Designing a minibinder against a Streptomyces chitin-binding type-2 domain-containing protein

The target sequence, which may be one domain of the protein: MTFLRNAAAAAAIAITTLAGLAAPAGADPAPKTAEAQATSTDGQSKTSTAGLSSSLFANTPVQRASSSAKPELAAANCWNGRTSGGRNFFMTCRARSYHVYVDCTNGRHLFPETFSGQWNFRLTCPAGTRAVWGGSW

The starting binder, 69 residues long: NERERAERILDRIDEIMDRIFDALLALVKLESSSSSSSAKRRIKRARRHLTSALEELGDLAQEIIEANQ

Co-folded model of the target and the binder:
């Protein structure tokens, strides 16, 4: 006796795109904020935003991310810095307590979120700008 | 020329790294919504592999930059 199991295709209810309002090309205002997206080795994620740094913070000390795959001890908090001229800057950072920043063609964005431990970052400059470099502060 | 070819390769690497980062963000959400410790361990391993891939692609990009200075 051979039994055939018919897999009734459950109607795949495509999640209705309440974001199905596809933004018209070129219609969105260009925000002057950068975004930081981070994932930790512990399985956490954070997002943060930062506007242009004001002149009151122009002298904030920063440490540029190394472009090398792995920094020597005490050389830099951040390594693997990378961009190819788009809006994104990628890096990995590790320290007990730190903040990150990205320099964009419109200026420096200092992120107020405090990080601890090792995180992988994608820092995205505002639309209409490009990433120059980034690091910690 | 060779410089332009290197720039196109670096752009492709950047696109791939961007997609890997999206996957890392999605895996973090998946891990947080899982109730199974064995599923969380598998997802954590997958995140470690993707993190290693980001590091390797960063290394590759640096080698290409240095080779075309």
């Amino acid at each position: 006796m051979t039994f055939l199991r018919n897999a009734a295709a459950a109607a795949a209810i495509a999640i209705t795109t309440l974001a199905g309002l596809a933004a018209p090309a070129g219609a969105d205002p260009a925000p002057k904020t950068a975004e930081a997206q981070a994932t930790s080795t512990d399985g956490q994620s954070k997002t943060s935003t930062a506007g242009l740094s004001s002149s009151l913070f122009a002298n904030t000390p920063v440490q540029r991310a190394s472009s090398s795959a792995k920094p020597e001890l005490a050389a830099a908090n951040c390594w693997n810095g990378r961009t190819s001229g788009g809006r994104n800057f990628f890096m990995t950072c590790r320290a007990r307590s730190y903040h990150v920043y990205v320099d964009c063609t419109n200026g420096r964005h200092l992120f107020p979120e405090t990080f601890s431990g090792q995180w992988n970052f994608r820092l995205t400059c505002p639309a209409g700008t490009r990433a120059v470099w980034g690091g910690s502060w | 020329n060779e410089r332009e070819r290197a720039e196109r390769i670096l752009d492709r690497i950047d696109e791939i790294m961007d997609r890997i980062f999206d996957a890392l963000l999605a895996l973090v959400k998946l891990e947080s919504s899982s109730s199974s410790s064995s599923a969380k361990r598998r997802i954590k391993r997958a995140r470690r592999h993707l993190t290693s891939a980001l590091e390797e692609l960063g290394d590759l990009a640096q080698e290409i930059i240095e080779a075309n200075q």

The site consists of target strands and neighbouring loops. From the binder's first helix, Phe21 lies among target Gln37, Ala38, Thr39, Phe90, Asn120, Phe121 and Arg122. Met17 and Leu25 flank it, while Asp18 and Asp22 form salt bridges with target Arg122. The second helix reaches target Gly43, Ser67 and Arg82.

All structures and binding effects here are computed, not measured. Each trial mutates the current lead, initially the starting binder. Residues belong to the binder unless labelled as the target's.

Q: What do p.Phe21His in the first helix and p.Arg47Ile in the second do together?

A: Predicted binding is much weaker, and the pair is dropped. Phe21 sat against target Phe90 and Phe121, and Arg47 against target Gly43, but the variant cannot be placed reliably. A smaller, more polar histidine may suit that aromatic patch poorly, though either mutation could be responsible.

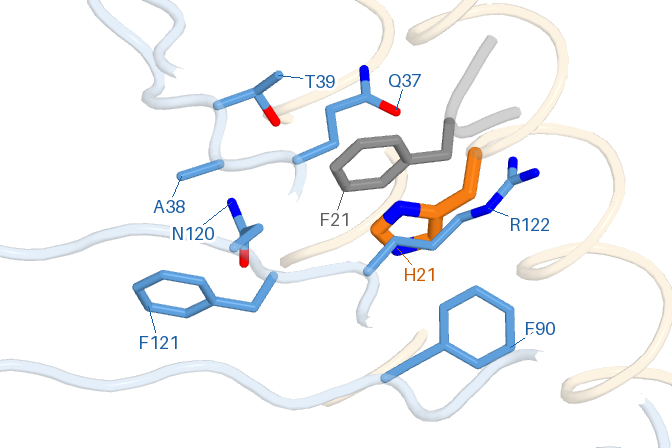
The p.Phe21His site, with the old side chain gray, the new one orange, and target residues including Phe90, Phe121 and Arg122 blue. Only one of the repeated predictions is pictured each time, with dashes for its possible hydrogen bonds; a bond that most other predictions lack is treated as absent in the text.

Q: How does the first helix take p.Met17Lys with p.Asp22Val?

A: The variant badly underperforms in silico and is discarded. No trustworthy pose emerges. Lysine brings a positive charge to where methionine touched target Arg82 and Phe90, and valine cannot form a salt bridge with target Arg122. Either could hurt.

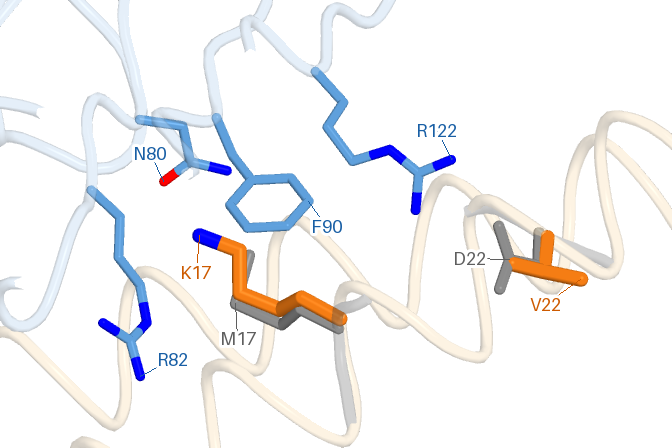
Mutations p.Met17Lys and p.Asp22Val, overlaid on the earlier pose, near target Arg82, Phe90 and Arg122.

Q: What about p.Leu25Phe and p.Arg48Lys, one in each helix?

A: Predicted binding is much stronger, and this becomes the current lead. Leu25 touched target Gln37 and Thr39, whereas Phe25 spreads over target Gln37, Ala38, Ser45 and Thr47. Lys48 only grazes target Thr41, where arginine had no stable partner, and Thr51 now meets target Thr39. A broad ring covering the strands is the likelier cause, although this trial does not isolate it.

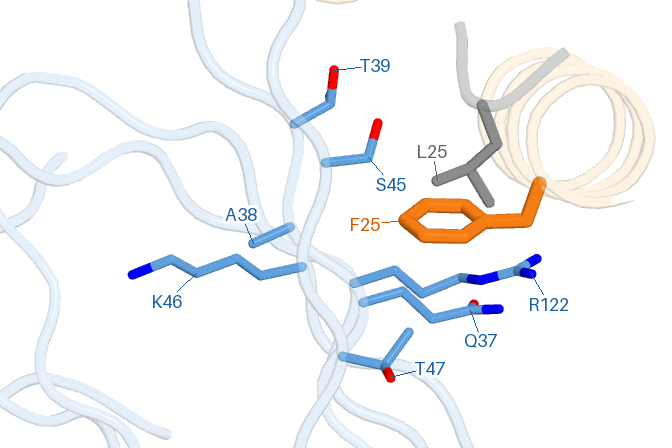
Mutation p.Leu25Phe beside target Gln37, Ala38, Ser45 and Thr47.

Q: Does p.Leu54Ile in the second helix make a difference?

A: Predicted binding is essentially unchanged, so Leu54 stays. Isoleucine trades a faint touch on target Thr39 for packing against target Asn120, and Gln62 reaches target Asn80. New contacts do not always bring a gain.

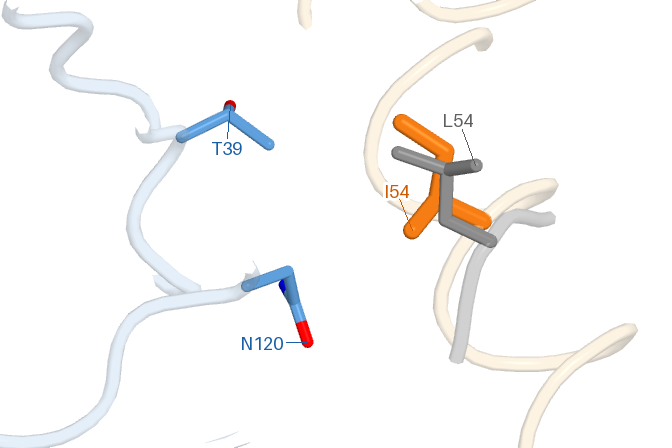
Mutation p.Leu54Ile with target Thr39 and Asn120.

Q: And p.Ile65Leu, near the end of that helix?

A: The modelled interaction stays about the same, and the mutation is not kept. Both side chains merely brush target Arg82, so their branching probably matters little.

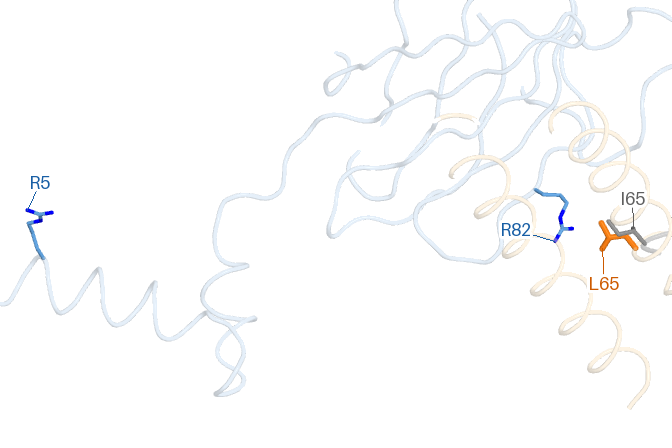
Mutation p.Ile65Leu with target Arg5 and Arg82.

Q: What follows from reversing a charge with p.Asp22Arg?

A: Predicted binding holds roughly steady, and the current lead keeps Asp22. The salt bridge to target Arg122 gives way to two positive charges side by side, and Asp18 loses its backbone hydrogen bond with that residue. Meanwhile Asp11 and Asp14 gain hydrogen bonds to target Ser84, and Asp14 meets target Phe90, which may compensate.

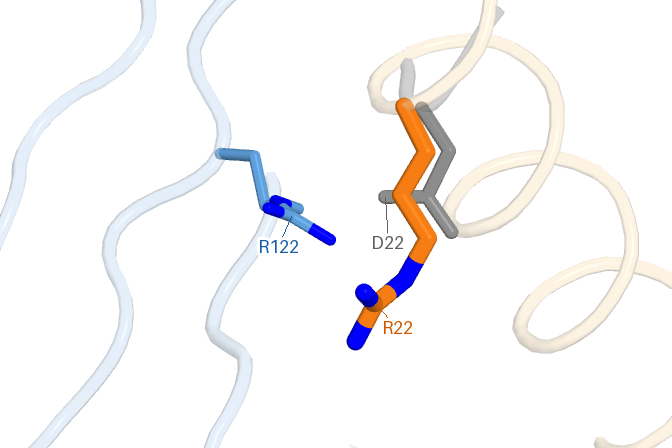
Mutation p.Asp22Arg next to target Arg122.

Q: How do p.Asp18Leu and p.Phe21Asp, a helical turn apart, fare?

A: They are predicted to diminish binding sharply, and neither is retained. The variant has no dependable pose. Leucine cannot reproduce Asp18's polar bonds to target Asn88 and Arg122, and aspartate puts a charge where a ring met target Phe90 and Phe121. Both are plausible costs.

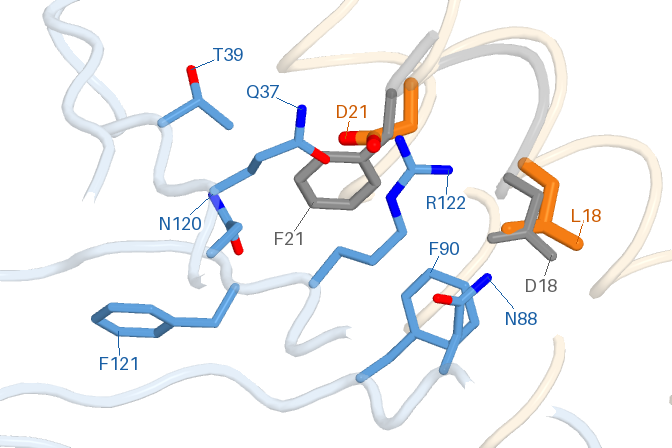
Mutations p.Phe21Asp and p.Asp18Leu, overlaid on the earlier pose, with target Asn88, Phe90, Phe121 and Arg122.

Q: What happens with p.Asp22Gly and p.Leu24Gln in the first helix?

A: The modelled interaction gets far weaker, and the pair is dropped. Asp22 paired with target Arg122 and Leu24 rested on target Thr39, but the new geometry is uncertain. Since arginine was tolerated at position 22, the lost salt bridge alone is an unlikely explanation. Glycine may loosen the helix, or glutamine may spoil a nonpolar contact.

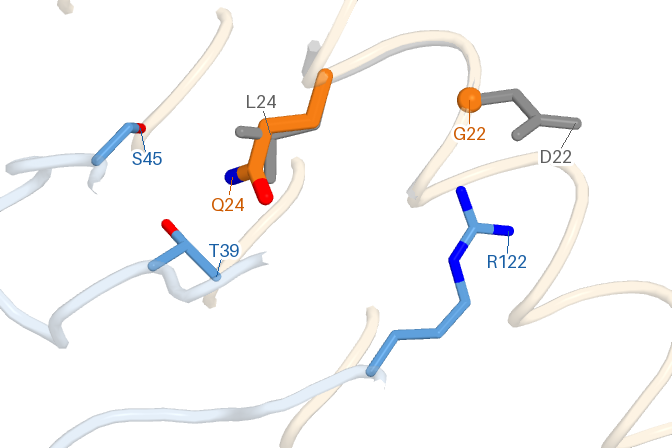
Mutations p.Leu24Gln and p.Asp22Gly, overlaid on the earlier pose, with target Thr39, Ser45 and Arg122.

Q: What does shortening a side chain with p.Leu10Val do?

A: Predicted binding is improved, and Val10 joins the current lead. Leu10 lay against target Arg82 and shared a backbone hydrogen bond with it, while valine hardly reaches it. Asp14 now settles against target Arg82 and Phe90, so the smaller residue may let its neighbour fit better.

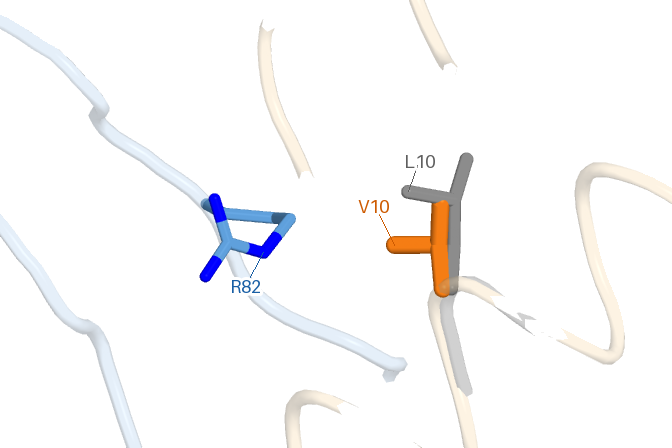
Mutation p.Leu10Val beside target Arg82.

Q: How does the design respond to p.Met17Trp with p.Asp22Glu?

A: Predicted binding is greatly reduced, so neither is kept. Trp17 retains methionine's contact with target Phe90 and adds target Asn120, and Glu22 preserves the salt bridge to target Arg122. Despite some gains elsewhere, Phe21 leaves target Phe90, and Asp18 loses hydrogen bonds with target Asn88 and Arg122. The bulky indole may displace its neighbours, though glutamate could contribute.

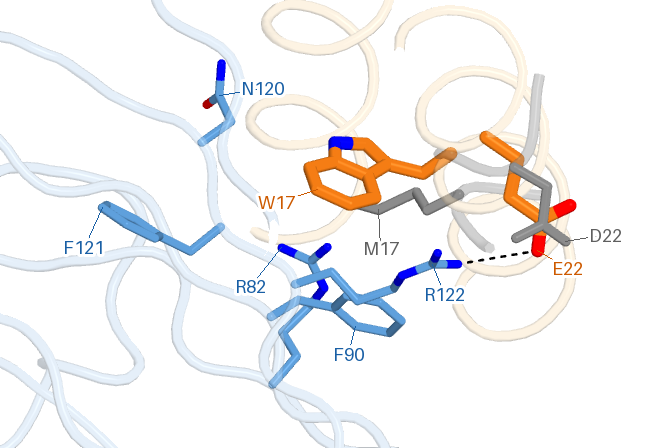
Mutations p.Met17Trp and p.Asp22Glu with target Phe90, Asn120 and Arg122.

Q: What comes of p.Gln62Asn in the second helix?

A: It underperforms in silico, and Gln62 stays. Glutamine leaned on target Asn80, while asparagine hydrogen-bonds to it and touches target Ala69. However, Glu55 loses its hydrogen bond to target Thr41, perhaps because the helix shifts to accommodate the shorter amide.

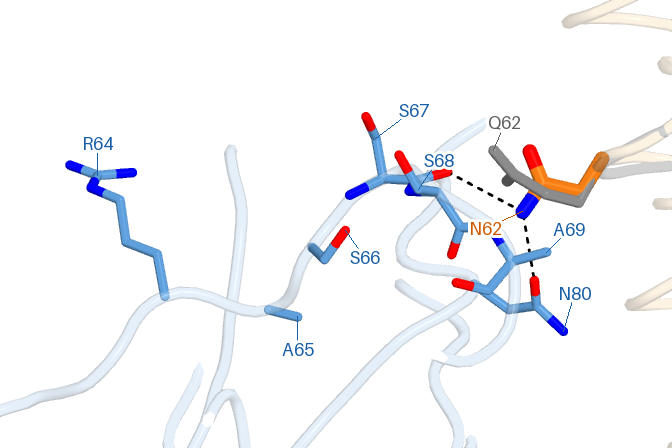
Mutation p.Gln62Asn near target Ser67, Ser68, Ala69 and Asn80.

Q: What if p.Leu24Val is combined with p.Glu66Ala?

A: The pair is predicted to boost binding, and both enter the current lead. Val24 keeps leucine's contact with target Thr39, and Ala66 gives up a marginal touch on target Ala65. Phe21 gains target Asn120, Lys44 target Gly43, and Thr51 target Thr41, although Glu55 loses its bond to that threonine. Smaller side chains may allow closer seating, but neither mutation can be credited alone.

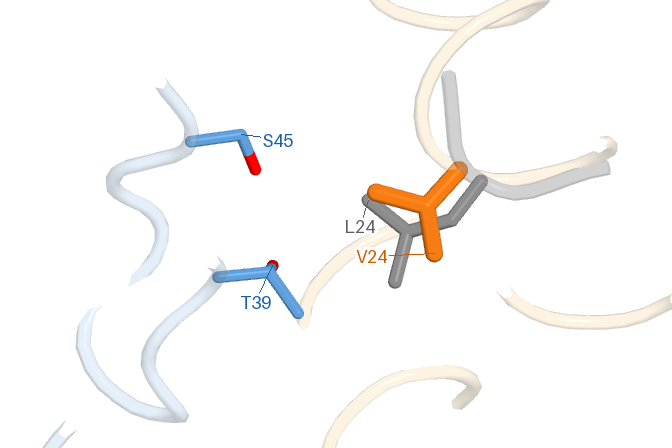
Mutation p.Leu24Val with target Thr39 and Ser45.

Q: What is the effect of removing two charges, with p.Asp14Asn and p.Lys48Ile?

A: There is little change in predicted binding, and the current lead stands. Asn14 replaces a salt bridge to target Arg82 with a hydrogen bond and still touches target Phe90. Ile48 stays on target Gly43 while exchanging target Asp42 for target Thr41. Neither charge appears essential.

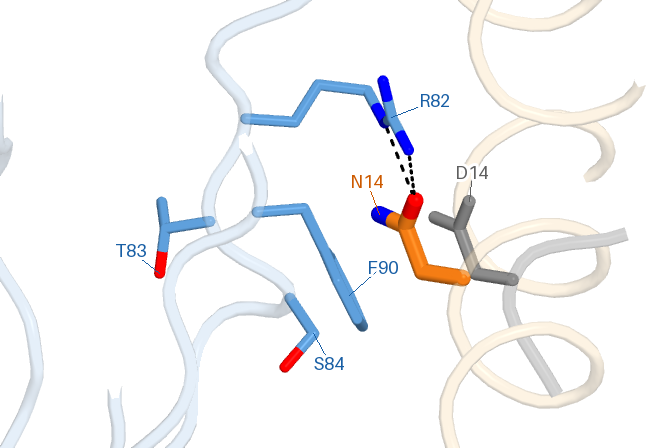
Mutation p.Asp14Asn among target Arg82, Thr83, Ser84 and Phe90.

Q: How do p.Phe25Leu and p.Ala61Ser, one in each helix, turn out?

A: Predicted binding is far weaker, and both are discarded. Phe25 covered target Gln37, Ala38, Ser45, Lys46 and Thr47, whereas leucine only skims target Gln37 and Thr47. Ser61 sits more firmly on target Arg82 than alanine did, but Val24 loses target Thr39 and Lys44 loses target Gly43. The missing ring is the likelier cause.

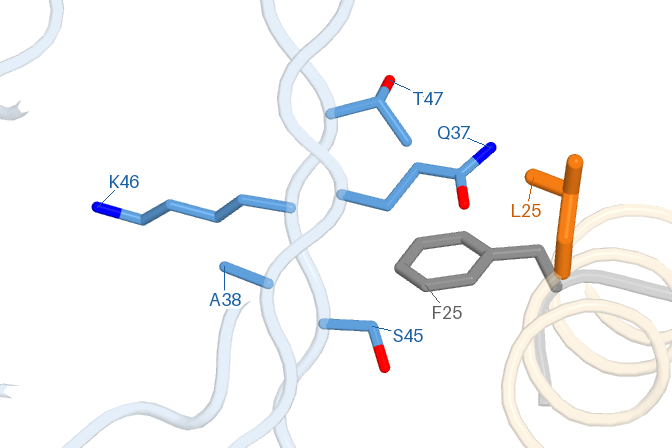
Mutation p.Phe25Leu with target Gln37, Ala38, Ser45, Lys46 and Thr47.

Q: What do p.Asp18Asn and p.Val28Ala do in the first helix?

A: They leave the modelled interaction about level and are not adopted. Asn18 gives up the salt bridge but still hydrogen-bonds with target Asn88 and Arg122, suggesting that these bonds matter more than charge. Position 28 scarcely reaches target Ser45 with either side chain.

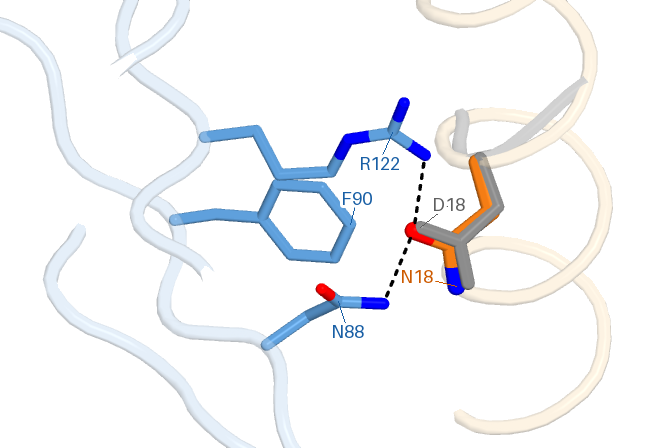
Mutation p.Asp18Asn with target Asn88, Phe90 and Arg122.

Q: What does p.Phe25Leu do by itself?

A: The modelled interaction gets much weaker, so Phe25 stays. Of the ring's partners, leucine keeps only target Gln37, and Val24 again loses target Thr39. This isolates position 25: being hydrophobic is apparently not enough without phenylalanine's broad face.

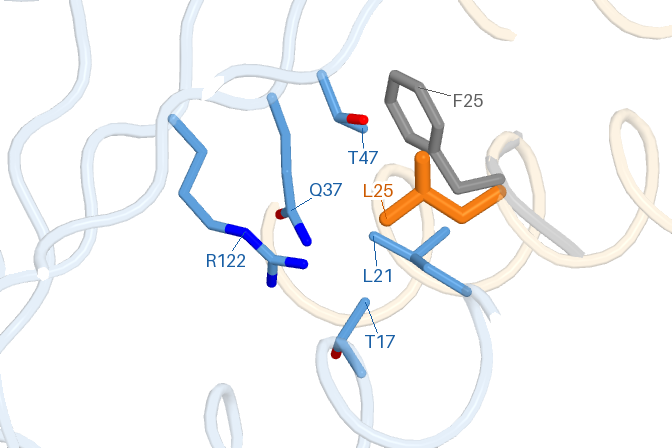
Mutation p.Phe25Leu, with the old binder overlaid on the new pose, near target Gln37, Thr47 and Arg122.

Q: What about p.Phe21Leu together with p.Phe25Pro?

A: Predicted binding is heavily reduced, and the pair is dropped. Leu21 holds target Gln37, Phe90 and Arg122 but loses target Asn120 and Phe121. Pro25 reaches only target Gln37 and Ser45, and Arg47 loses its hydrogen bond to that serine. Reduced coverage probably hurts, and proline may also distort the helix.

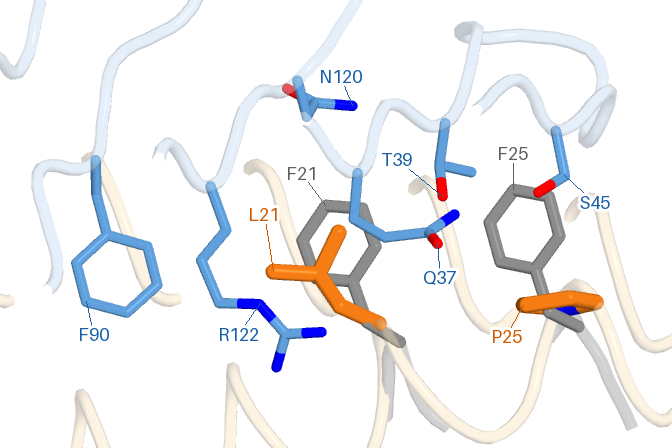
Mutations p.Phe21Leu and p.Phe25Pro, with the old binder overlaid on the new pose, near target Gln37, Ser45, Phe90 and Arg122.

Q: How does p.Phe25His fare alongside p.Thr51Tyr in the second helix?

A: This variant severely underperforms in silico and is not kept. It cannot be positioned with confidence. Histidine may be a poor substitute for the nonpolar ring on the target strands. Tyrosine may be too large where Thr51 hydrogen-bonded to target Thr39 and nestled against target Ser40 and Thr41. The two effects cannot be separated.

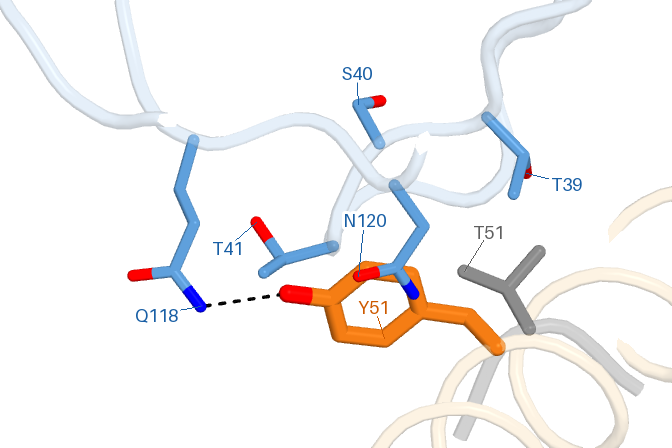
Mutation p.Thr51Tyr with target Thr39, Ser40, Thr41, Gln118 and Asn120.

The best design carries p.Leu10Val, p.Leu24Val, p.Leu25Phe, p.Arg48Lys and p.Glu66Ala. Its predicted binding is much stronger than the starting binder's, and its interface is modelled with confidence.

Its sequence: NERERAERIVDRIDEIMDRIFDAVFALVKLESSSSSSSAKRRIKRARKHLTSALEELGDLAQEIIAANQ

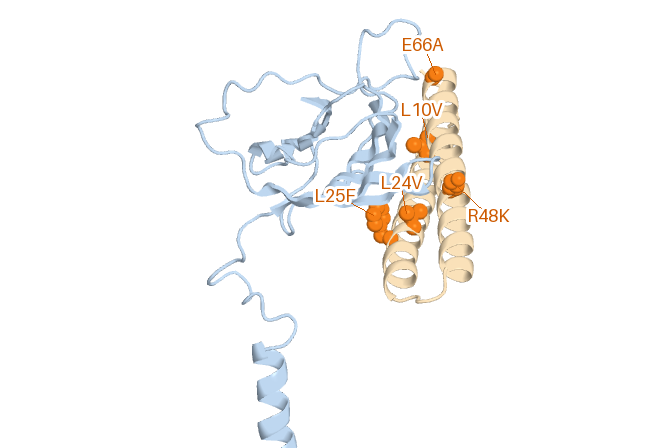
The whole final complex, with the target pale blue, the binder pale orange, and side chains that differ from the start as orange spheres.

For this target, the predictions favor two phenylalanines on one helical face. Phe25 spans the strands from target Gln37 to target Thr47 and has the most direct support. Phe21 lies against target Phe90, Phe121 and Arg122; every replacement fared poorly, though always with a second mutation. Around them, the models favor methionine at 17 and hydrogen-bonding side chains, charged or not, at 14 and 18, facing target Arg82, Asn88 and Arg122. They also favor valine at 10, valine at 24 paired with alanine at 66, and glutamine over asparagine at 62. Compact Thr51 supports the interface at target Thr39, while the salt bridge at 22 seems dispensable.

The predictions argue against smaller or more polar residues at 21 and 25. On the less certain evidence of paired mutations, they also discourage lysine or tryptophan at 17, leucine at 18, glutamine at 24, tyrosine at 51, and glycine or proline within the first helix.